Scientist: What surface does this nanobody cover on its target, GTP cyclohydrolase 1 type 2 from Clostridium? Both chains are numbered sequentially, without an antibody numbering scheme.

The target sequence is: MNYTKVKFEIYLPFDFVEKLREGINRTGALTVGKYDNCISITEVSGYYRPLKGSDPYLGKANSLSIQKEAKMEFTCSKDLALEVINVIKNIHPYEEPVYNIIPVIN

The starting nanobody is: QVQLVESGGGLVQAGGSLRLSCAASGFTLSSASTYWYRQAPGKEREWVAAIYRVRGNIEYADSVKGRFTISRDNAKNTVYLQMNSLKPEDTAVYYCYVINSDIYWGQGTQVTVSA

Folding the sequences together gives this model.
């Protein structure tokens, strides 16, 4: 089955939600009909343990950390996926941002 | 064959102005999103400005808002970065970065701002 759209799921600190939303909206990726800025935000608890040799800004090496994060979700044309990825990398505060891109049929 | 050629860099005193150009061949810039990046010595490459293919929307990094202006001349297939009120902190190699179905980088042009 062919697809023309993808869903983004992006995990980020709440402080950066508005900046990322604005940046992604400028690509045209958040437009649905006559509305733009179309996203959903969910609060999640992020679990991780920094391993030996890491340089954690948050948490302690070799200790489990639990951090509140935003999960941003939206669907866009697959033709815009590369641009959205570039915006995430430019705006997201982490050097290695966590996000998923999922083919969808809707 | 796709090529991106930056030009317009140079040495300028603080408070001065320069206009950078990114000329493309092998594809049309109006069908692509164009970004300016810069890399100062010993620093990571950072985004400066964008002009998107969708509606030509424009975005700037906070550090350059109000001082830099990105624009596109479709007849010349060229994107410009007008840099005003330059500061020593703007000293970097400036790169053109283009996204369509693929990603392309220019070779860069040096901008040096003296105190």
């Amino acid at each position: 089955m062919n697809y023309t759209k993808v869903k983004f799921e992006i995990y980020l600190p709440f402080d950066f939600v508005e900046k990322l939303r604005e940046g992604i909206n400028r690509t045209g990726a958040l437009t649905v009909g006559k509305y733009d800025n179309c996203i959903s935000i969910t609060e999640v608890s992020g679990y991780y343990r920094p391993l030996k040799g890491s340089d954690p800004y948050l948490g302690k090496a070799n200790s489990l950390s639990i951090q509140k994060e935003a999960k941003m979700e939206f669907t866009c044309s697959k033709d815009l996926a590369l641009e959205v990825i570039n915006v995430i990398k430019n705006i997201h505060p982490y050097e290695e941002p966590v996000y998923n891109i999922i083919p969808v049929i809707n | 064959q796709v090529q991106l050629v930056e030009s317009g860099g140079g040495l300028v005193q603080a408070g001065g102005s320069l206009r950078l150009s990114c000329a493309a061949s092998g594809f049309t810039l109006s069908s692509a999103s164009t970004y300016w990046y810069r890399q100062a010595p010993g620093k990571e490459r950072e985004w400066v400005a964008a002009i998107y293919r969708v509606r030509g929307n424009i975005e700037y990094a906070d550090s350059v808002k109000g001082r830099f202006t990105i624009s596109r001349d479709n007849a010349k297939n060229t994107v410009y970065l007008q840099m005003n009120s330059l500061k020593p902190e703007d000293t970097a190699v400036y790169y053109c970065y283009v996204i369509n179905s693929d990603i392309y980088w220019g070779q860069g042009t040096q901008v040096t701002v003296s105190a």

Colleague: It covers two helical stretches and a bit of loop. One stretch offers the target's K19, R26 and T27, with G28 in the loop beyond, and the other offers D79, E83, N86, V87 and N90. The structures and outcomes here are all computer predictions, not measurements.

Scientist: The first trial makes two swaps, S33N and Y52F. In CDR1, S33 hydrogen-bonds to target E83, and in CDR2, Y52 rests against target R26, T27 and V87. Would predicted binding suffer?

Colleague: Yes, badly, and the model cannot place the binder reliably. Asparagine may fit poorly beside E83, or the tyrosine hydroxyl may matter, but the pair can't be separated.

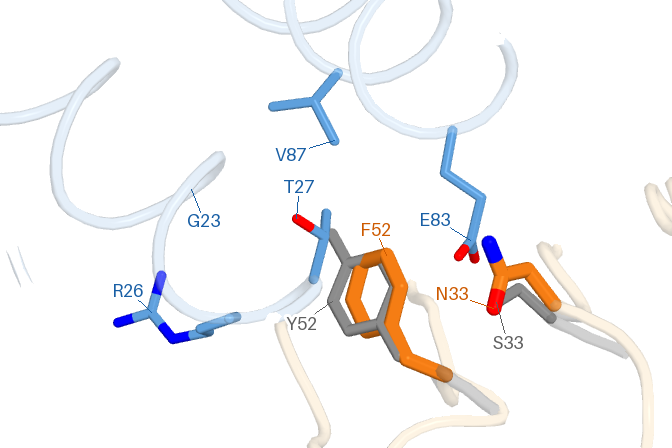
Y52F and S33N overlaid on the earlier pose near target R26, T27, E83 and V87, with old side chains gray, new ones orange and target residues blue. The close-ups each come from a single predicted structure, whose polar contacts are dashed; the text goes by what most predictions agree on, which may be fewer bonds.

Scientist: Take L29F and I99V. L29 in CDR1 has no steady target contact, while I99 in CDR3 leans on target E83 and N86. Does the model make this binder stickier?

Colleague: No, less sticky, with an uncertain pose. Valine may offer too little surface, or phenylalanine may disturb CDR1.

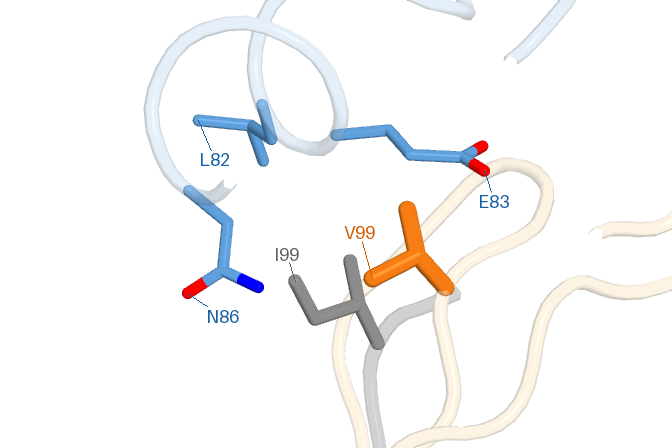
I99V beside target L82, E83 and N86.

Scientist: Suppose the starting design acquires Y35F and I103S. Y35 in CDR1 lies against target N86, and I103 in CDR3 has no lasting contact. Which way would predicted binding move?

Colleague: Upward, so this becomes the best design so far. F35 still meets N86 and S103 makes no steady contact, while the binder's Y97 and I99 lose touch with N86. Shedding a hydroxyl that had no target partner might help, but the contacts don't explain the gain or say which swap earns it.

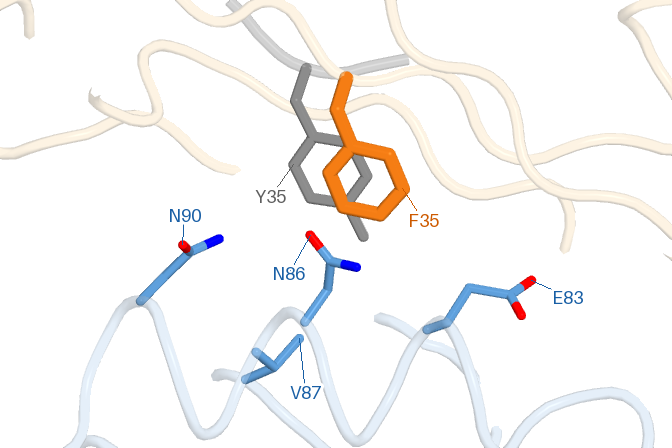
Y35F among target E83, N86, V87 and N90.

Scientist: Now R53Y and E59D, both in CDR2. R53 forms a salt bridge with target E83 and a hydrogen bond to the backbone of target D79. E59 forms a salt bridge with target R26. Would you expect a stronger or weaker binder?

Colleague: Much weaker, with no dependable pose. Tyrosine gives up the positive charge facing E83, a plausible cause, though the acid at 59 also gets shorter.

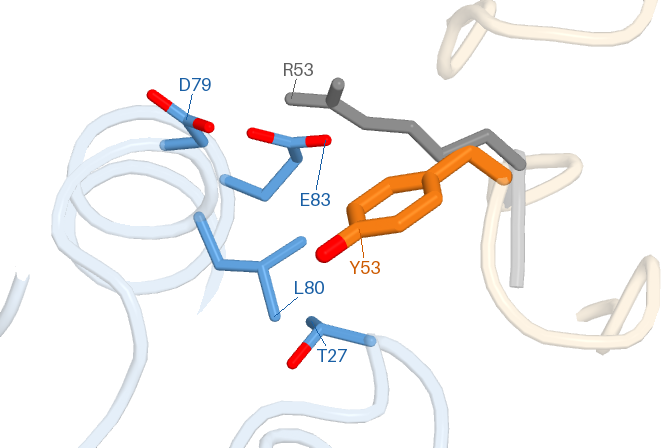
R53Y overlaid on the earlier pose near target D79, L80 and E83.

Scientist: What about S33R with I58V? S33 has its hydrogen bond to target E83, and I58 in CDR2 only grazes target R26. Would binding suffer in the model?

Colleague: Yes, severely, and the placement is uncertain. Arginine beside a glutamate sounds attractive, but it may be too long here and would sit near the binder's own R53. I58V could also contribute.

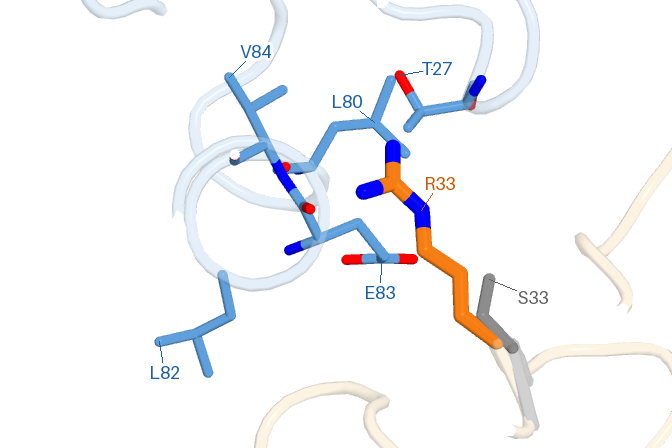
S33R overlaid on the earlier pose near target L80, L82 and E83.

Scientist: Consider F35Y and Y52I. F35 contacts target N86, and the Y52 ring spans target R26, T27 and V87. Is the binder predicted to be stickier?

Colleague: No, far less sticky, and no convincing complex emerges. Isoleucine probably can't cover what a flat ring does, although the restored hydroxyl at 35 clouds that reading.

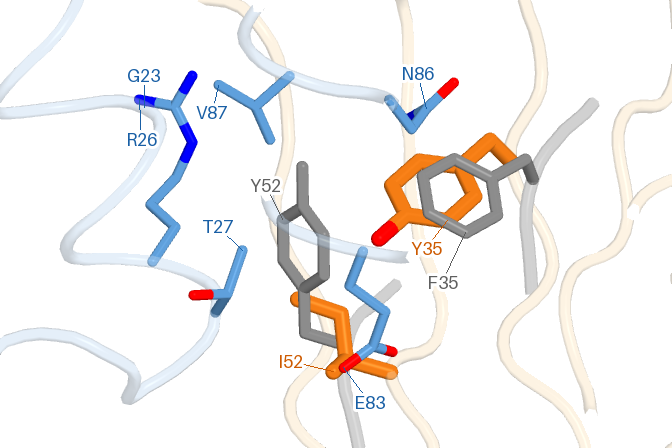
Y52I and F35Y near target R26, T27, N86 and V87.

Scientist: N57 in CDR2 lies along target R26 and hydrogen-bonds to its backbone. With N57G alone, where would computed binding go?

Colleague: Probably nowhere, so the swap isn't kept. G57 only brushes R26. The binder's V54 trades target T27 for L80, and its R55 gains a hydrogen bond to target T31, so small loop adjustments may offset the loss.

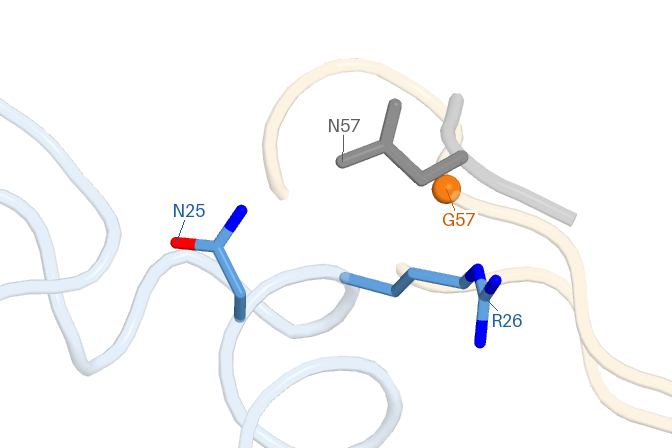
N57G beside target N25 and R26.

Scientist: Next come S33D and I99E. S33 bonds to target E83, and I99 now sits against target L82 and E83. Stronger or weaker, by prediction?

Colleague: Far weaker, with no trustworthy pose. Both swaps put a negative charge next to E83, so repulsion is a likely reason.

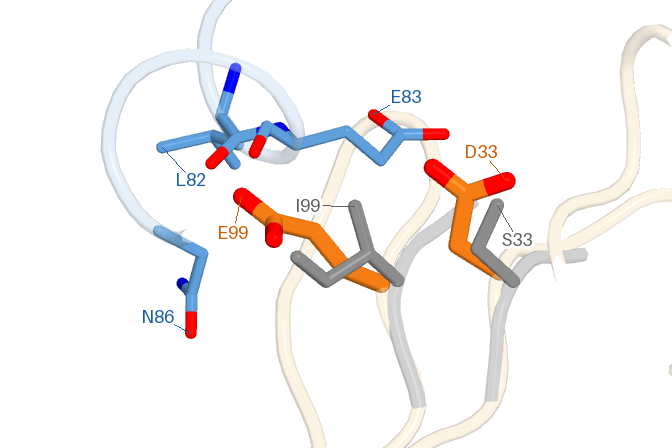
I99E and S33D overlaid on the earlier pose near target L82, E83 and N86.

Scientist: This trial combines T28A and S33T in CDR1. T28 has no regular target contact, and S33 touches and hydrogen-bonds to target E83. Would you expect binding to suffer?

Colleague: No, it is predicted to improve, and both swaps join the best design so far. T33 keeps the same contacts with E83, and A28 stays clear of the target. Threonine's methyl might steady the hydroxyl, but neither swap can take the credit alone.

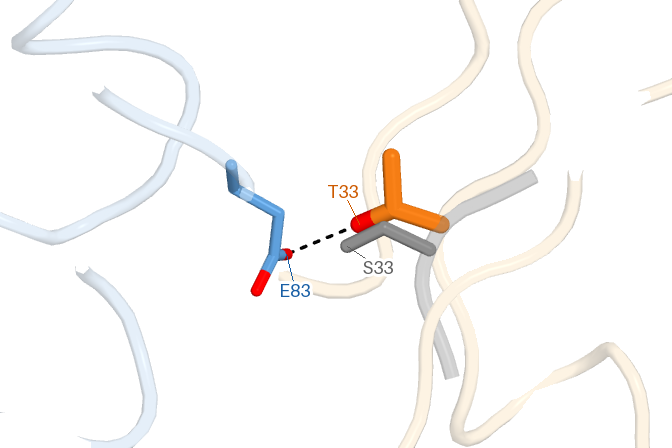
S33T beside target E83.

Scientist: Then R53K and S103W. R53 holds target E83 and the D79 backbone, while S103 just skims target L82. Stickier in the model?

Colleague: No, much less sticky. K53 keeps both interactions and W103 still hardly reaches L82, yet the pose shifts. The bulky tryptophan may reposition the binder, or lysine may be an imperfect substitute.

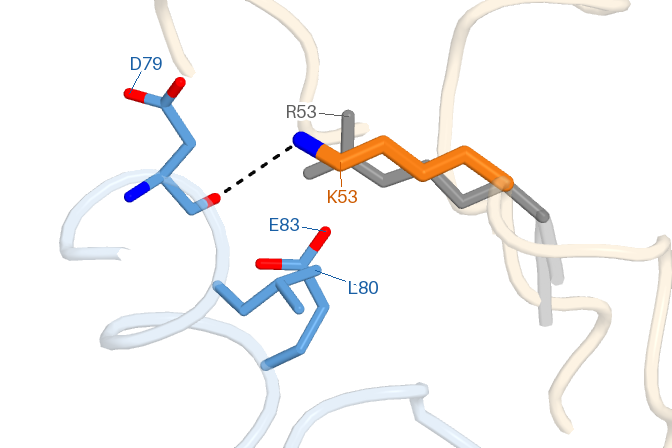
R53K near target D79, L80 and E83.

Scientist: Suppose R53K comes with T33S instead. Both old residues engage target E83, and R53 also reaches the D79 backbone. Which direction does the prediction take?

Colleague: It stays about flat, and neither swap is kept. S33 and K53 preserve those interactions. Lysine therefore looks tolerable, which casts suspicion on W103 in the previous trial. It also leaves any advantage of threonine over serine in doubt.

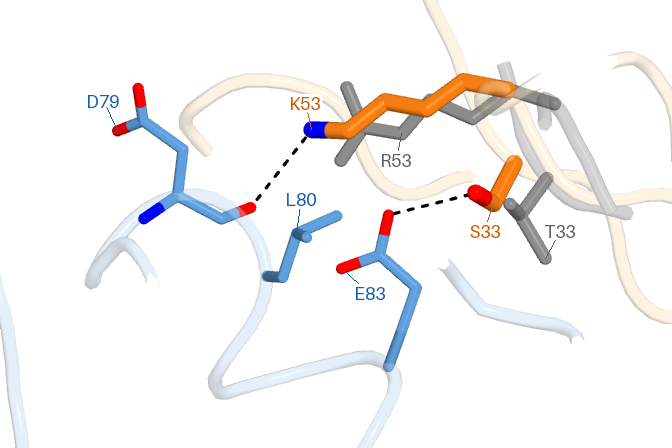
R53K and T33S near target D79, L80 and E83.

Scientist: Take E59D by itself. E59 lies against target R26 and pairs with its charge. Would you call the modelled binder stronger or weaker?

Colleague: Stronger, and it becomes the best design so far. D59 keeps the contact and the salt bridge, and the shorter acid may give up less flexibility in forming them. That makes R53Y the likelier culprit in their earlier pairing, though the surrounding design differs.

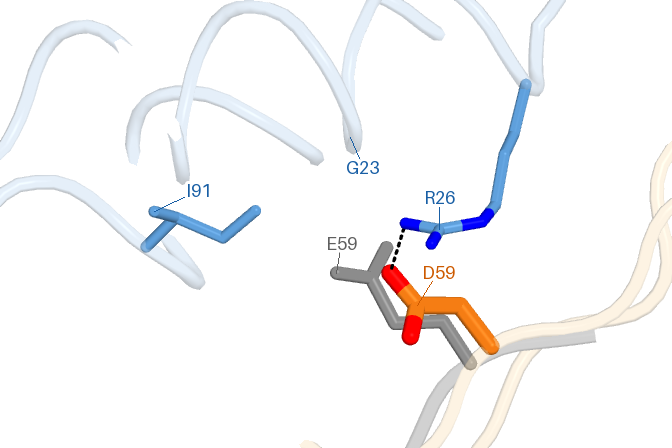
E59D near target G23, R26 and I91.

Scientist: How about F35Y with R55G? F35 rests on target N86, and R55 in CDR2 lightly touches target T31. Would predicted binding suffer?

Colleague: Yes, greatly. Y35 gains a hydrogen bond to N86, the binder's Y52 picks up target E83, and G55 has no steady contact. But framework residue Y37 loses its hydrogen bonds to target N86 and N90. The new hydroxyl may compete with Y37, although the two tyrosines coexist in the starting design, so a loop loosened by glycine could matter too.

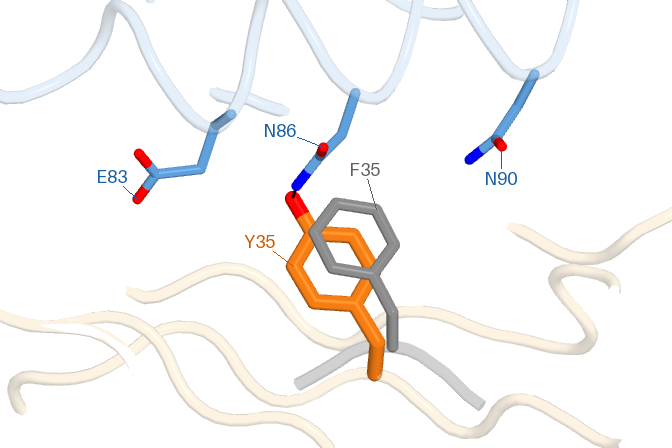
F35Y near target E83, N86 and N90.

Scientist: Try N57M, replacing the asparagine that touches target R26 and bonds to its backbone. Is that expected to be stickier?

Colleague: No, about equally sticky, so N57 stays. Methionine lies against R26 without the hydrogen bond. Together with the glycine result, that suggests the bond is dispensable.

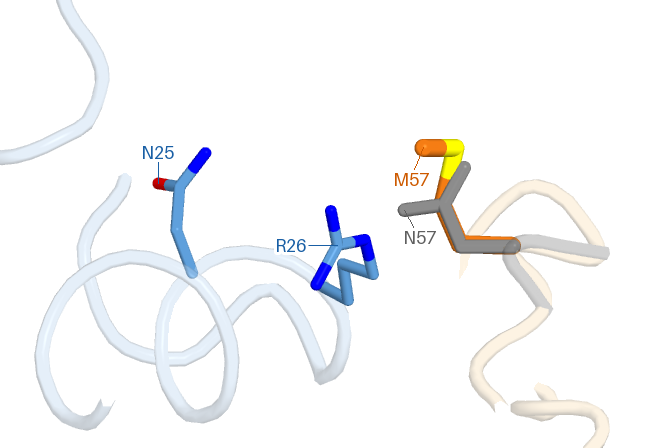
N57M beside target N25 and R26.

Scientist: And if that same asparagine against target R26 undergoes N57Y, where would predicted binding head?

Colleague: Downward, most likely. Y57 still touches R26 and lacks the hydrogen bond, but so does methionine. The contacts don't explain the difference, though a broad, rigid ring may fit less easily.

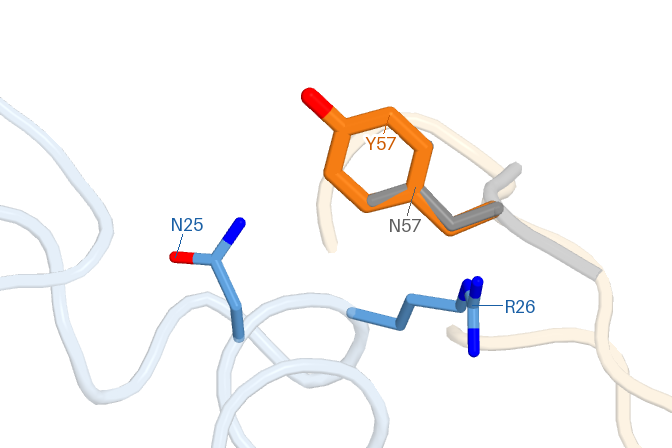
N57Y beside target N25 and R26.

Scientist: Now F35H, changing the ring that sits against target N86. Stronger or weaker in the model?

Colleague: Much weaker, with no reliable placement. This swap comes alone, so position 35 is clearly sensitive. A smaller, polar ring may fill the space poorly and bury nitrogens that lack partners.

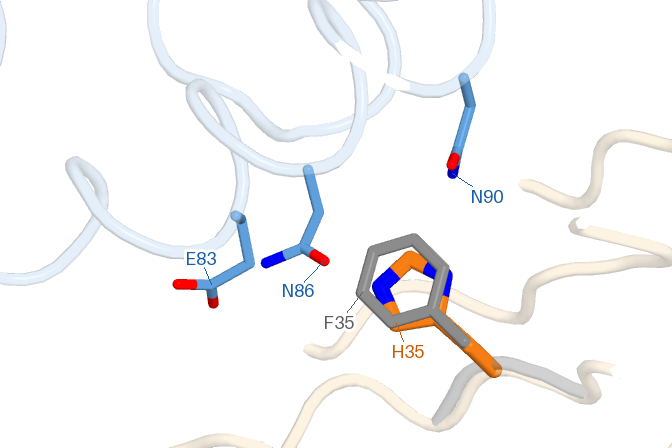
F35H overlaid on the earlier pose near target E83, N86 and N90.

Scientist: Consider F35Y with Y52R. F35 meets target N86, and Y52 covers target R26, T27 and V87. Would you predict that binding suffers?

Colleague: Yes, heavily, and the pose is unresolved. Arginine would bring a positive charge close to R26 and remove the ring from V87. With position 35 changing too, the blame stays shared.

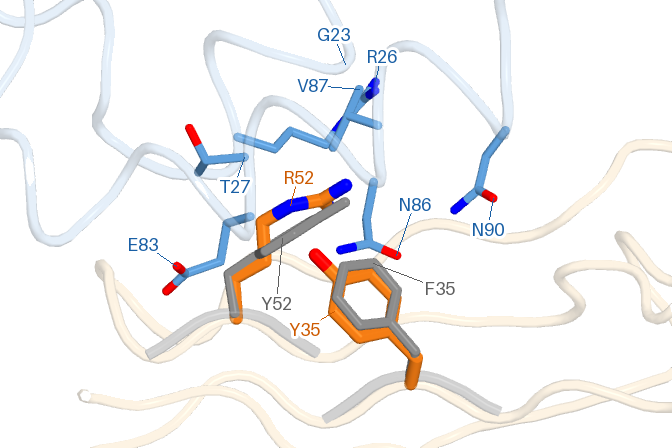
Y52R and F35Y overlaid on the earlier pose near target R26, T27, N86 and V87.

Scientist: Take V54L and D59Y. V54 in CDR2 nestles against target T27 and G28, and D59 has the salt bridge to target R26. Does the prediction come out stickier?

Colleague: No, far less sticky, and the model finds no firm placement. Tyrosine can't form that salt bridge, and leucine may crowd the target's loop. Either could be responsible.

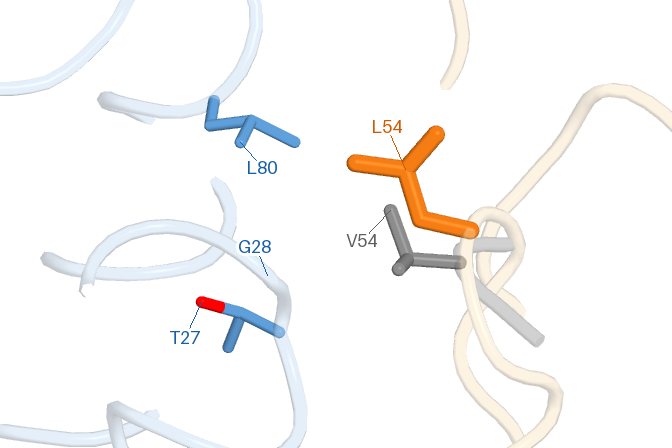
V54L overlaid on the earlier pose near target T27, G28 and L80.

Scientist: Which design is best overall?

Colleague: The one carrying T28A, S33T, Y35F, E59D and I103S. Its predicted binding is far better than the starting design's, and its interface is modelled with confidence.

Its sequence is: QVQLVESGGGLVQAGGSLRLSCAASGFALSSATTFWYRQAPGKEREWVAAIYRVRGNIDYADSVKGRFTISRDNAKNTVYLQMNSLKPEDTAVYYCYVINSDSYWGQGTQVTVSA

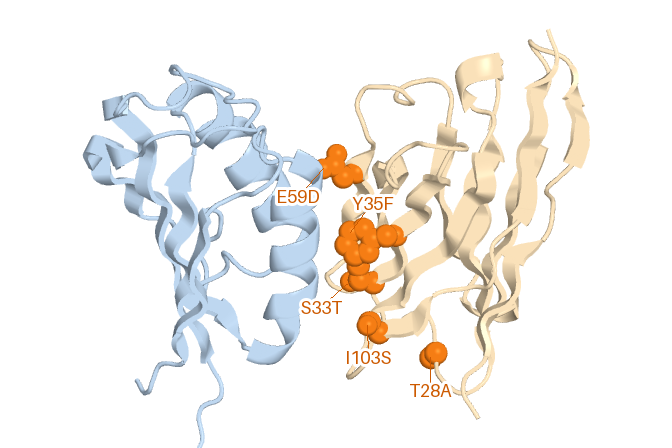
The whole final complex, with the target pale blue, the binder pale orange and the side chains that differ from the start as orange spheres.

Scientist: So what does this target want from a binder?

Colleague: The predictions favor complementary charges on both helical stretches. Target E83 suits a small hydroxyl-bearing residue at binder position 33 and a positive one at 53, where arginine or apparently lysine also reaches the D79 backbone. Target R26 suits an acid at 59, with aspartate ahead of glutamate.

Around those, the favored binder has F35 against target N86, Y52 across R26, T27 and V87, V54 by T27 and G28, and I99 on L82 and E83, though the evidence for the last three positions comes from paired swaps. Its framework contributes too, through contacts no swap tests directly: Y37 bonds to target N86 and N90, W47 rests on N90, and D62 pairs with K19. Position 57 is more forgiving, accepting asparagine, glycine or methionine.

The predictions argue against histidine at 35 and tyrosine at 57. More tentatively, they disfavor acids near target E83, larger residues than threonine at 33, a return to tyrosine at 35, replacing Y52, tryptophan at 103, and giving up the charge at 53 or 59.